# Substitutions in a minibinder against a bacterial HopJ type III effector protein

The target, a HopJ type III effector protein or one domain of it, has the sequence: MQALKDGKADFEDTMAVISENYSFTPCSFRNGSGDLMVSNAVGQNEGSLKIFSFAHLNRLDKELTLQCFGRFYQDVLDTPDAKNHKNIRSFMISGWDGIKFSSRALQLK

The starting minibinder, 82 residues long, has the sequence: ESQLALVESAINLLRYYLQLRKKGYSKKIRKLFKKAYKSVAKRFRAAVKAAGGKMSKEVKAEKKELDELEAEAAAEEAAEAQ

The site is largely helical. Target V17, Y22, F54, L60 and L64 offer nonpolar surface, alongside acidic D10, D13 and E20, polar N21 and N58, and the loop residue R59. The binder meets it with its first two helices and their connecting loop. Structures and binding effects alike are computed, not measured, and may be mistaken. Each step is compared with the working design, the best found up to that point.

## Step 1: L13->Y

L13->Y is predicted to diminish binding sharply. Leucine in the binder's first helix rests against target N58 and L60, whereas with tyrosine the complex cannot be modelled reliably. The larger, hydroxyl-bearing ring may not fit there.

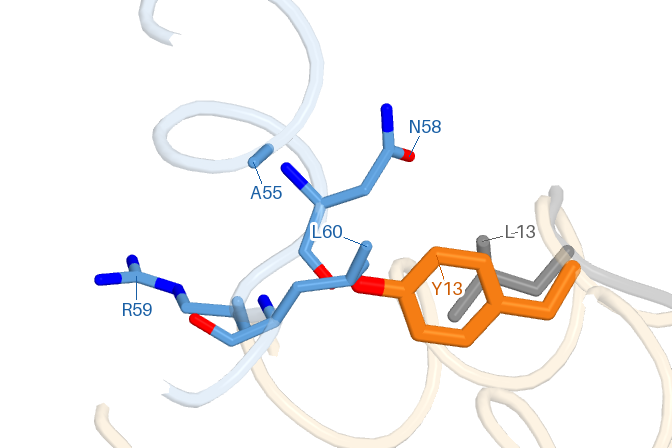
L13->Y, overlaid on the earlier pose near target N58, R59 and L60, with the old side chain gray, the new one orange and target residues blue. Throughout, dashed lines are the polar contacts of just the one model drawn; the description keeps to bonds found in a majority of the models.

## Step 2: R43->Y

A boost in binding is predicted for R43->Y, which enters the working design. Arginine in the second helix hydrogen-bonds to the backbone of target R59, while tyrosine makes no lasting contact. Binder S9 and Y25 also lose packing, so the contacts leave the gain unexplained.

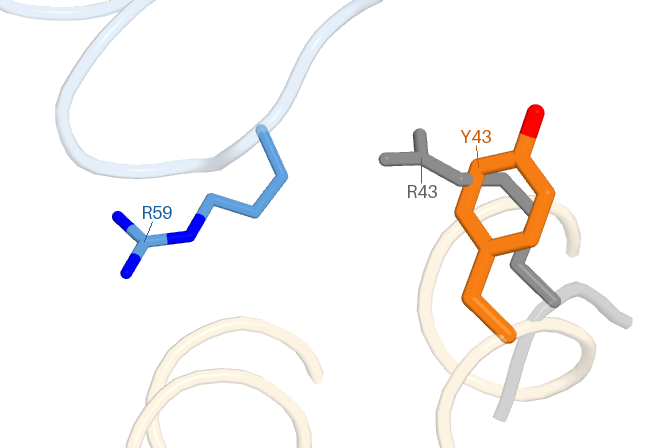
R43->Y beside target R59.

## Step 3: I29->M

I29->M is predicted to diminish binding and is dropped. Isoleucine, early in the second helix, lies against target D13; methionine touches target D10 as well. The added reach may not repay the cost of ordering a more flexible side chain.

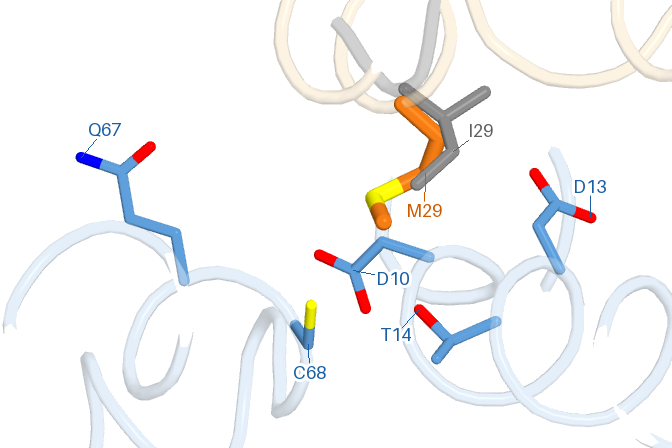
I29->M near target D10, D13 and T14.

## Step 4: Q19->K

With Q19->K, predicted binding diminishes. The first-helix glutamine hydrogen-bonds to target N21, but lysine only grazes target E20 and N21, and binder E1 loses a salt bridge to target R59. An amide seems the better partner for the asparagine.

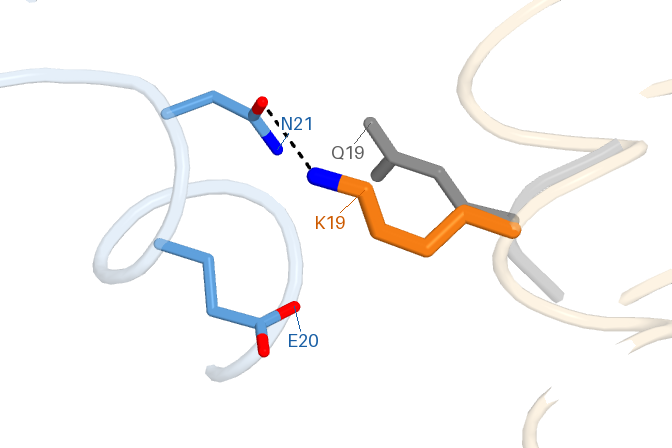
Q19->K beside target E20 and N21.

## Step 5: K23->E

K23->E is expected to diminish binding. Lysine, late in the first helix, forms a salt bridge with target E20. Glutamate brings a negative charge close to that same carboxylate, probably turning attraction into repulsion.

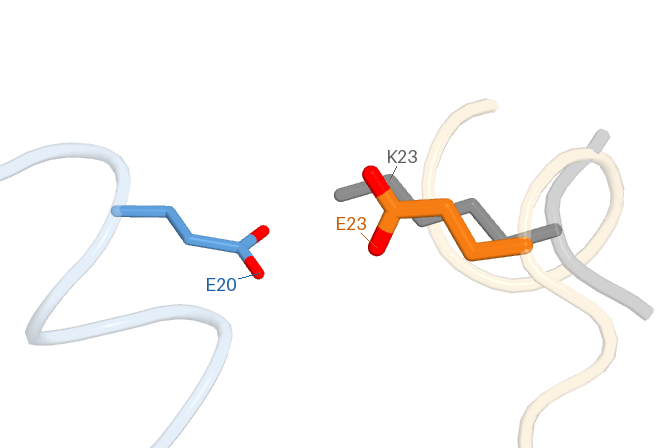
K23->E facing target E20.

## Step 6: Y16->M

Y16->M is predicted to boost binding and is kept. The first-helix tyrosine contacts target V17, N21, Y22 and F54, hydrogen-bonding to Y22. Methionine gives up that bond but retains the packing and reaches target I18, so a pliable nonpolar chain may fit this patch better. Elsewhere, binder L13 meets target F54, and the binder's loop gains contacts with target D13 and A16.

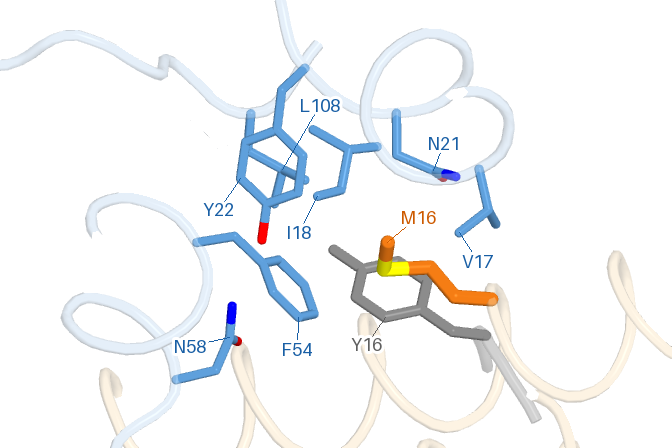
Y16->M among target V17, I18, N21, Y22 and F54.

## Step 7: Y43->R

Y43->R, which reverses step 2, is predicted to boost binding and is carried forward. Tyrosine by now leans on target R59; arginine restores the hydrogen bond to its backbone. Binder Y25, I29 and V40 gain packing on target V17, T14 and R59, respectively, while some other contacts lapse. The preference at position 43 may depend on the rest of the interface, which now includes binder M16.

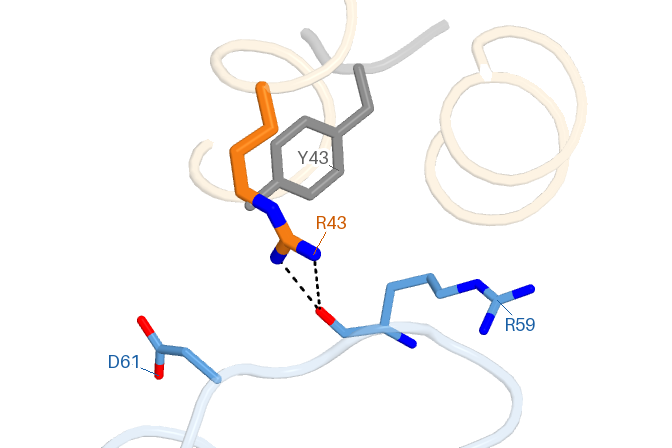
Y43->R near target R59 and D61.

## Step 8: I29->M

In this background, I29->M again diminishes predicted binding. Both side chains touch target D13 and T14, but binder S26 loses its hydrogen bond to target D13, and binder K28 its packing on target D10. The compact, branched isoleucine may hold its neighbours in place better.

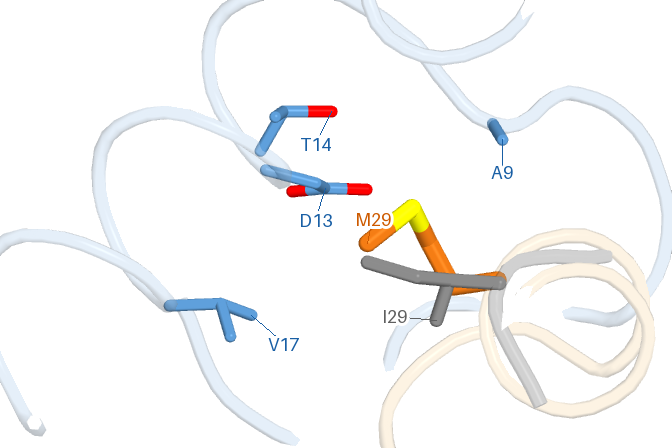
I29->M near target D13, T14 and V17.

## Step 9: A36->P

A steep drop in binding is predicted for A36->P. Alanine sits against target L60, whereas proline holds no stable contact. The binder shifts, breaking the hydrogen bonds from its N12 to target Y22 and N58 and parting its L13 from target L60. Proline lacks a backbone amide hydrogen and probably distorts the second helix.

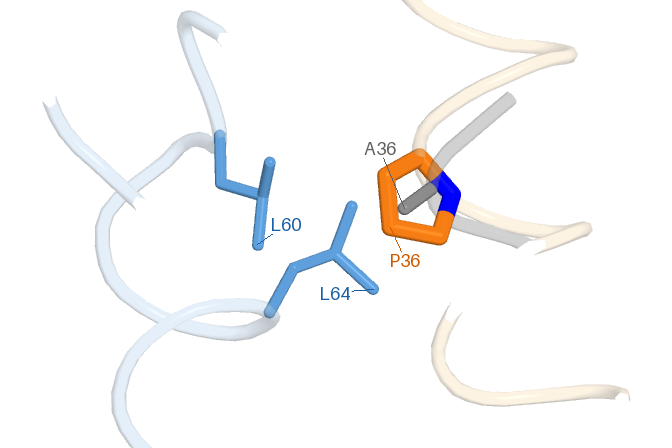
A36->P near target L60 and L64.

## Step 10: V40->A

V40->A is predicted to diminish binding. Valine in the second helix packs against target R59, which alanine appears too short to reach. The hydrogen bond between binder S26 and target D13 also disappears.

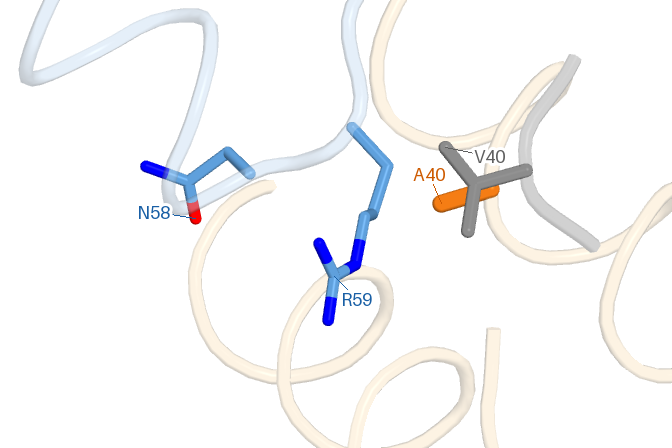
V40->A near target N58 and R59.

## Step 11: K28->H

Predicted binding diminishes with K28->H. Histidine, near the start of the second helix, still touches target D10 but loses lysine's salt bridge to it. Being shorter and mostly uncharged at neutral pH, it is probably a poorer partner for aspartate.

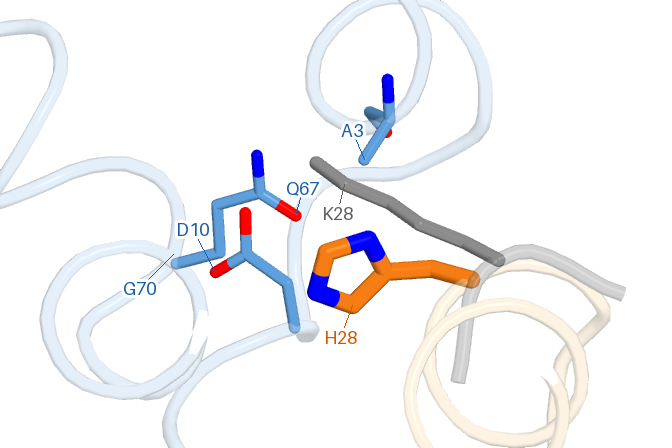
K28->H near target D10 and Q67.

## Step 12: K28->R

K28->R leaves predicted binding essentially unchanged, and lysine stays. Arginine preserves both the packing and the salt bridge with target D10. Read with step 11, this suggests that a long, positive side chain is what matters here.

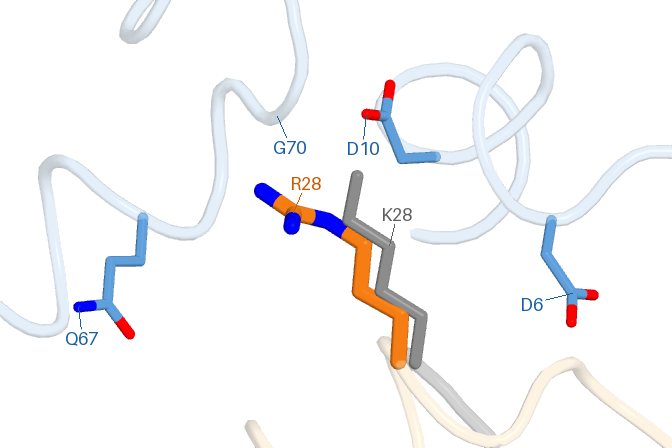
K28->R near target D6, D10 and Q67.

## Step 13: F33->M

F33->M has little predicted effect on binding and is not adopted. The second-helix phenylalanine touches target V17 and F54, methionine only F54. Although binder Y25 and I29 also lose some packing, the ring appears dispensable.

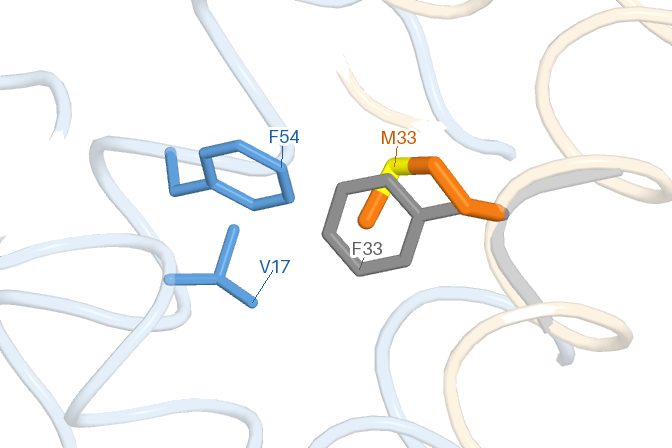
F33->M beside target V17 and F54.

## Step 14: A36->G

A36->G is predicted to diminish binding. Without alanine's methyl group against target L60, glycine merely brushes target L60 and L64, and it may loosen the helix. Binder Y25 and S26 lose hydrogen bonds to target E20 and D13, though binder S9 gains one to the backbone of target L57.

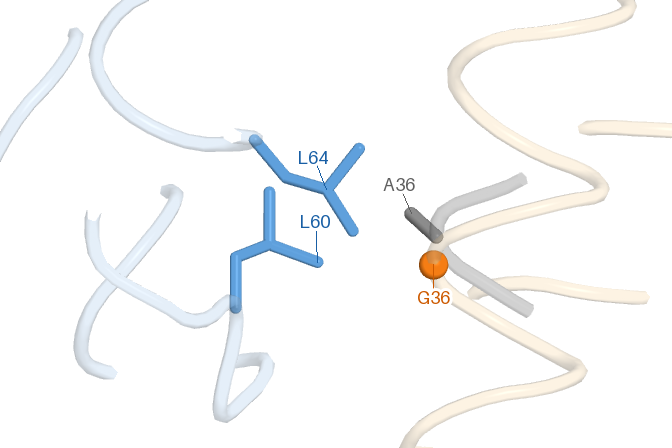
A36->G near target L60 and L64.

## Step 15: E1->R + K35->Q

Together, E1->R + K35->Q leave predicted binding about level, and neither is retained. Neither residue at the binder's N-terminus engages the target consistently. In the second helix, lysine skims target L64 and Q67 and glutamine only L64, so there seems little to gain or lose.

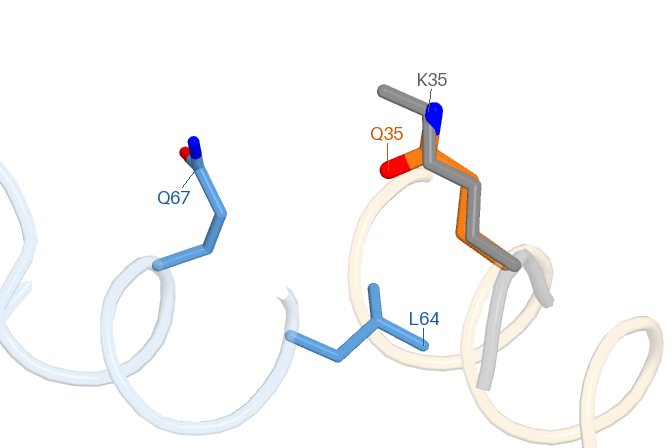
K35->Q near target L64 and Q67.

## Step 16: S9->A + A36->M

The pair S9->A + A36->M is predicted to boost binding and joins the working design. Alanine keeps serine's packing against target N58 and R59 and generally favors a helix. Methionine extends position 36 from target L60 to F54, plausibly burying more nonpolar surface, although binder L13 and L32 lose touch with target L60 and C68. Neither substitution is tested alone, so the credit cannot be divided.

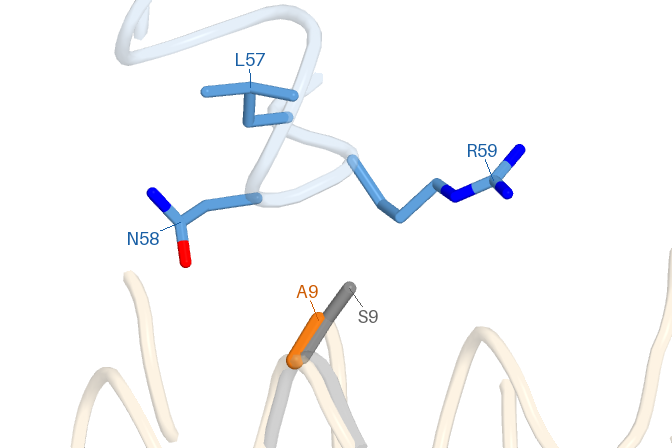
S9->A beside target L57, N58 and R59.

## Step 17: L13->Q

L13->Q is expected to diminish binding greatly. Glutamine touches target N58 as leucine does, but the binder moves and its L20 leaves target V17. Taken with step 1, this suggests that the position needs both leucine's moderate size and its nonpolar character.

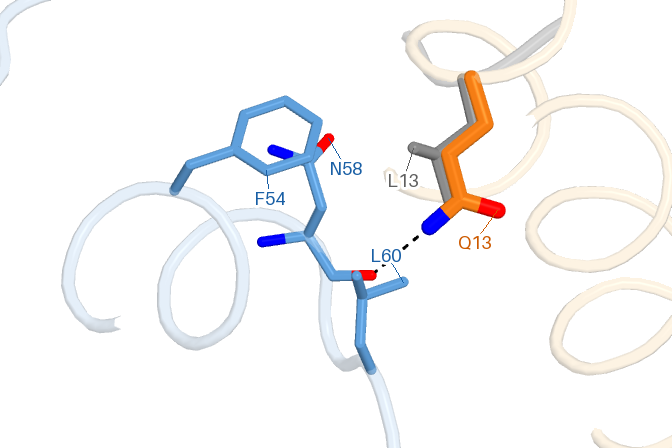
L13->Q among target F54, N58 and L60.

## Step 18: N12->S

No appreciable change in binding is predicted for N12->S, so asparagine remains. From the first helix it hydrogen-bonds to target Y22 and N58, while the shorter serine reaches only N58. The bond to target Y22 seems to contribute little.

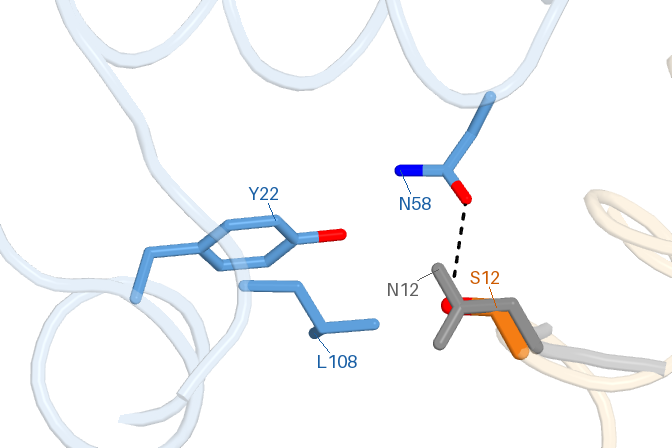
N12->S near target Y22 and N58.

## Step 19: F33->L

F33->L leaves predicted binding much the same and is not taken up. Leucine keeps no regular contact with target V17 or F54, and binder M16, Y25 and I29 each lose some packing. The contacts do not explain why this costs so little.

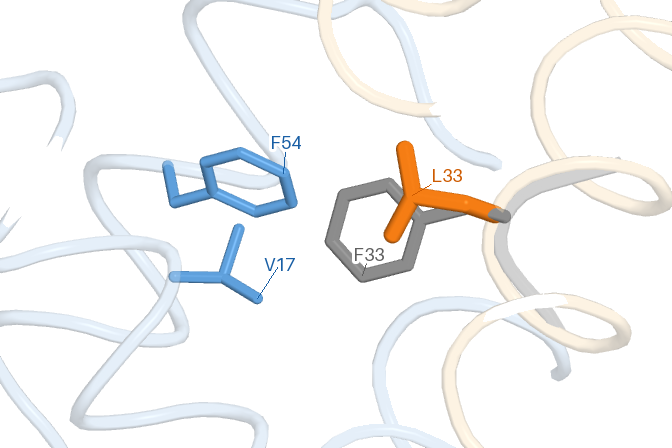
F33->L near target V17 and F54.

## The resulting design

The best design overall is that of step 16, which differs from the start by S9->A + Y16->M + A36->M. It is predicted to bind far better than the starting design, and its interface is modelled with confidence.

Its sequence is: ESQLALVEAAINLLRMYLQLRKKGYSKKIRKLFKKMYKSVAKRFRAAVKAAGGKMSKEVKAEKKELDELEAEAAAEEAAEAQ

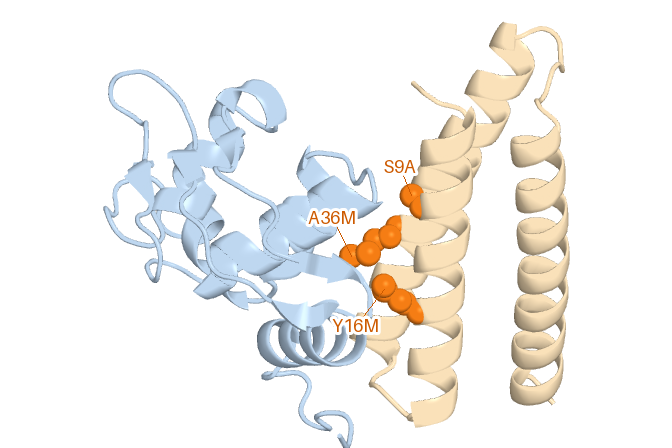
The final complex, with the target pale blue, the binder pale orange and the side chains that differ from the start as orange spheres.

## What the target wants from a binder

The predictions favor a nonpolar centre of well-fitting side chains: leucine at binder position 13 against target N58, and methionine at 16 against target N21, Y22 and F54. Methionine at 36, reaching target F54 and L60, is favored together with alanine at 9. Isoleucine is preferred at 29, beside target D13 and T14, and valine over alanine at 40, near target R59.

Around this centre, the predictions favor complementary polar groups: lysine at binder position 23 for target E20, lysine or arginine at 28 for target D10, and glutamine at 19 for target N21. Arginine at 43 bonds to the backbone of target R59, though its advantage depends on context. Binder positions 12 and 33 tolerate the replacements tried, as do 1 and 35 when changed together.

The largest predicted penalties come from tyrosine or glutamine at binder position 13 and proline at 36. Also best avoided are glycine at 36, methionine at 29, lysine at 19, histidine at 28 and a negative charge facing target E20.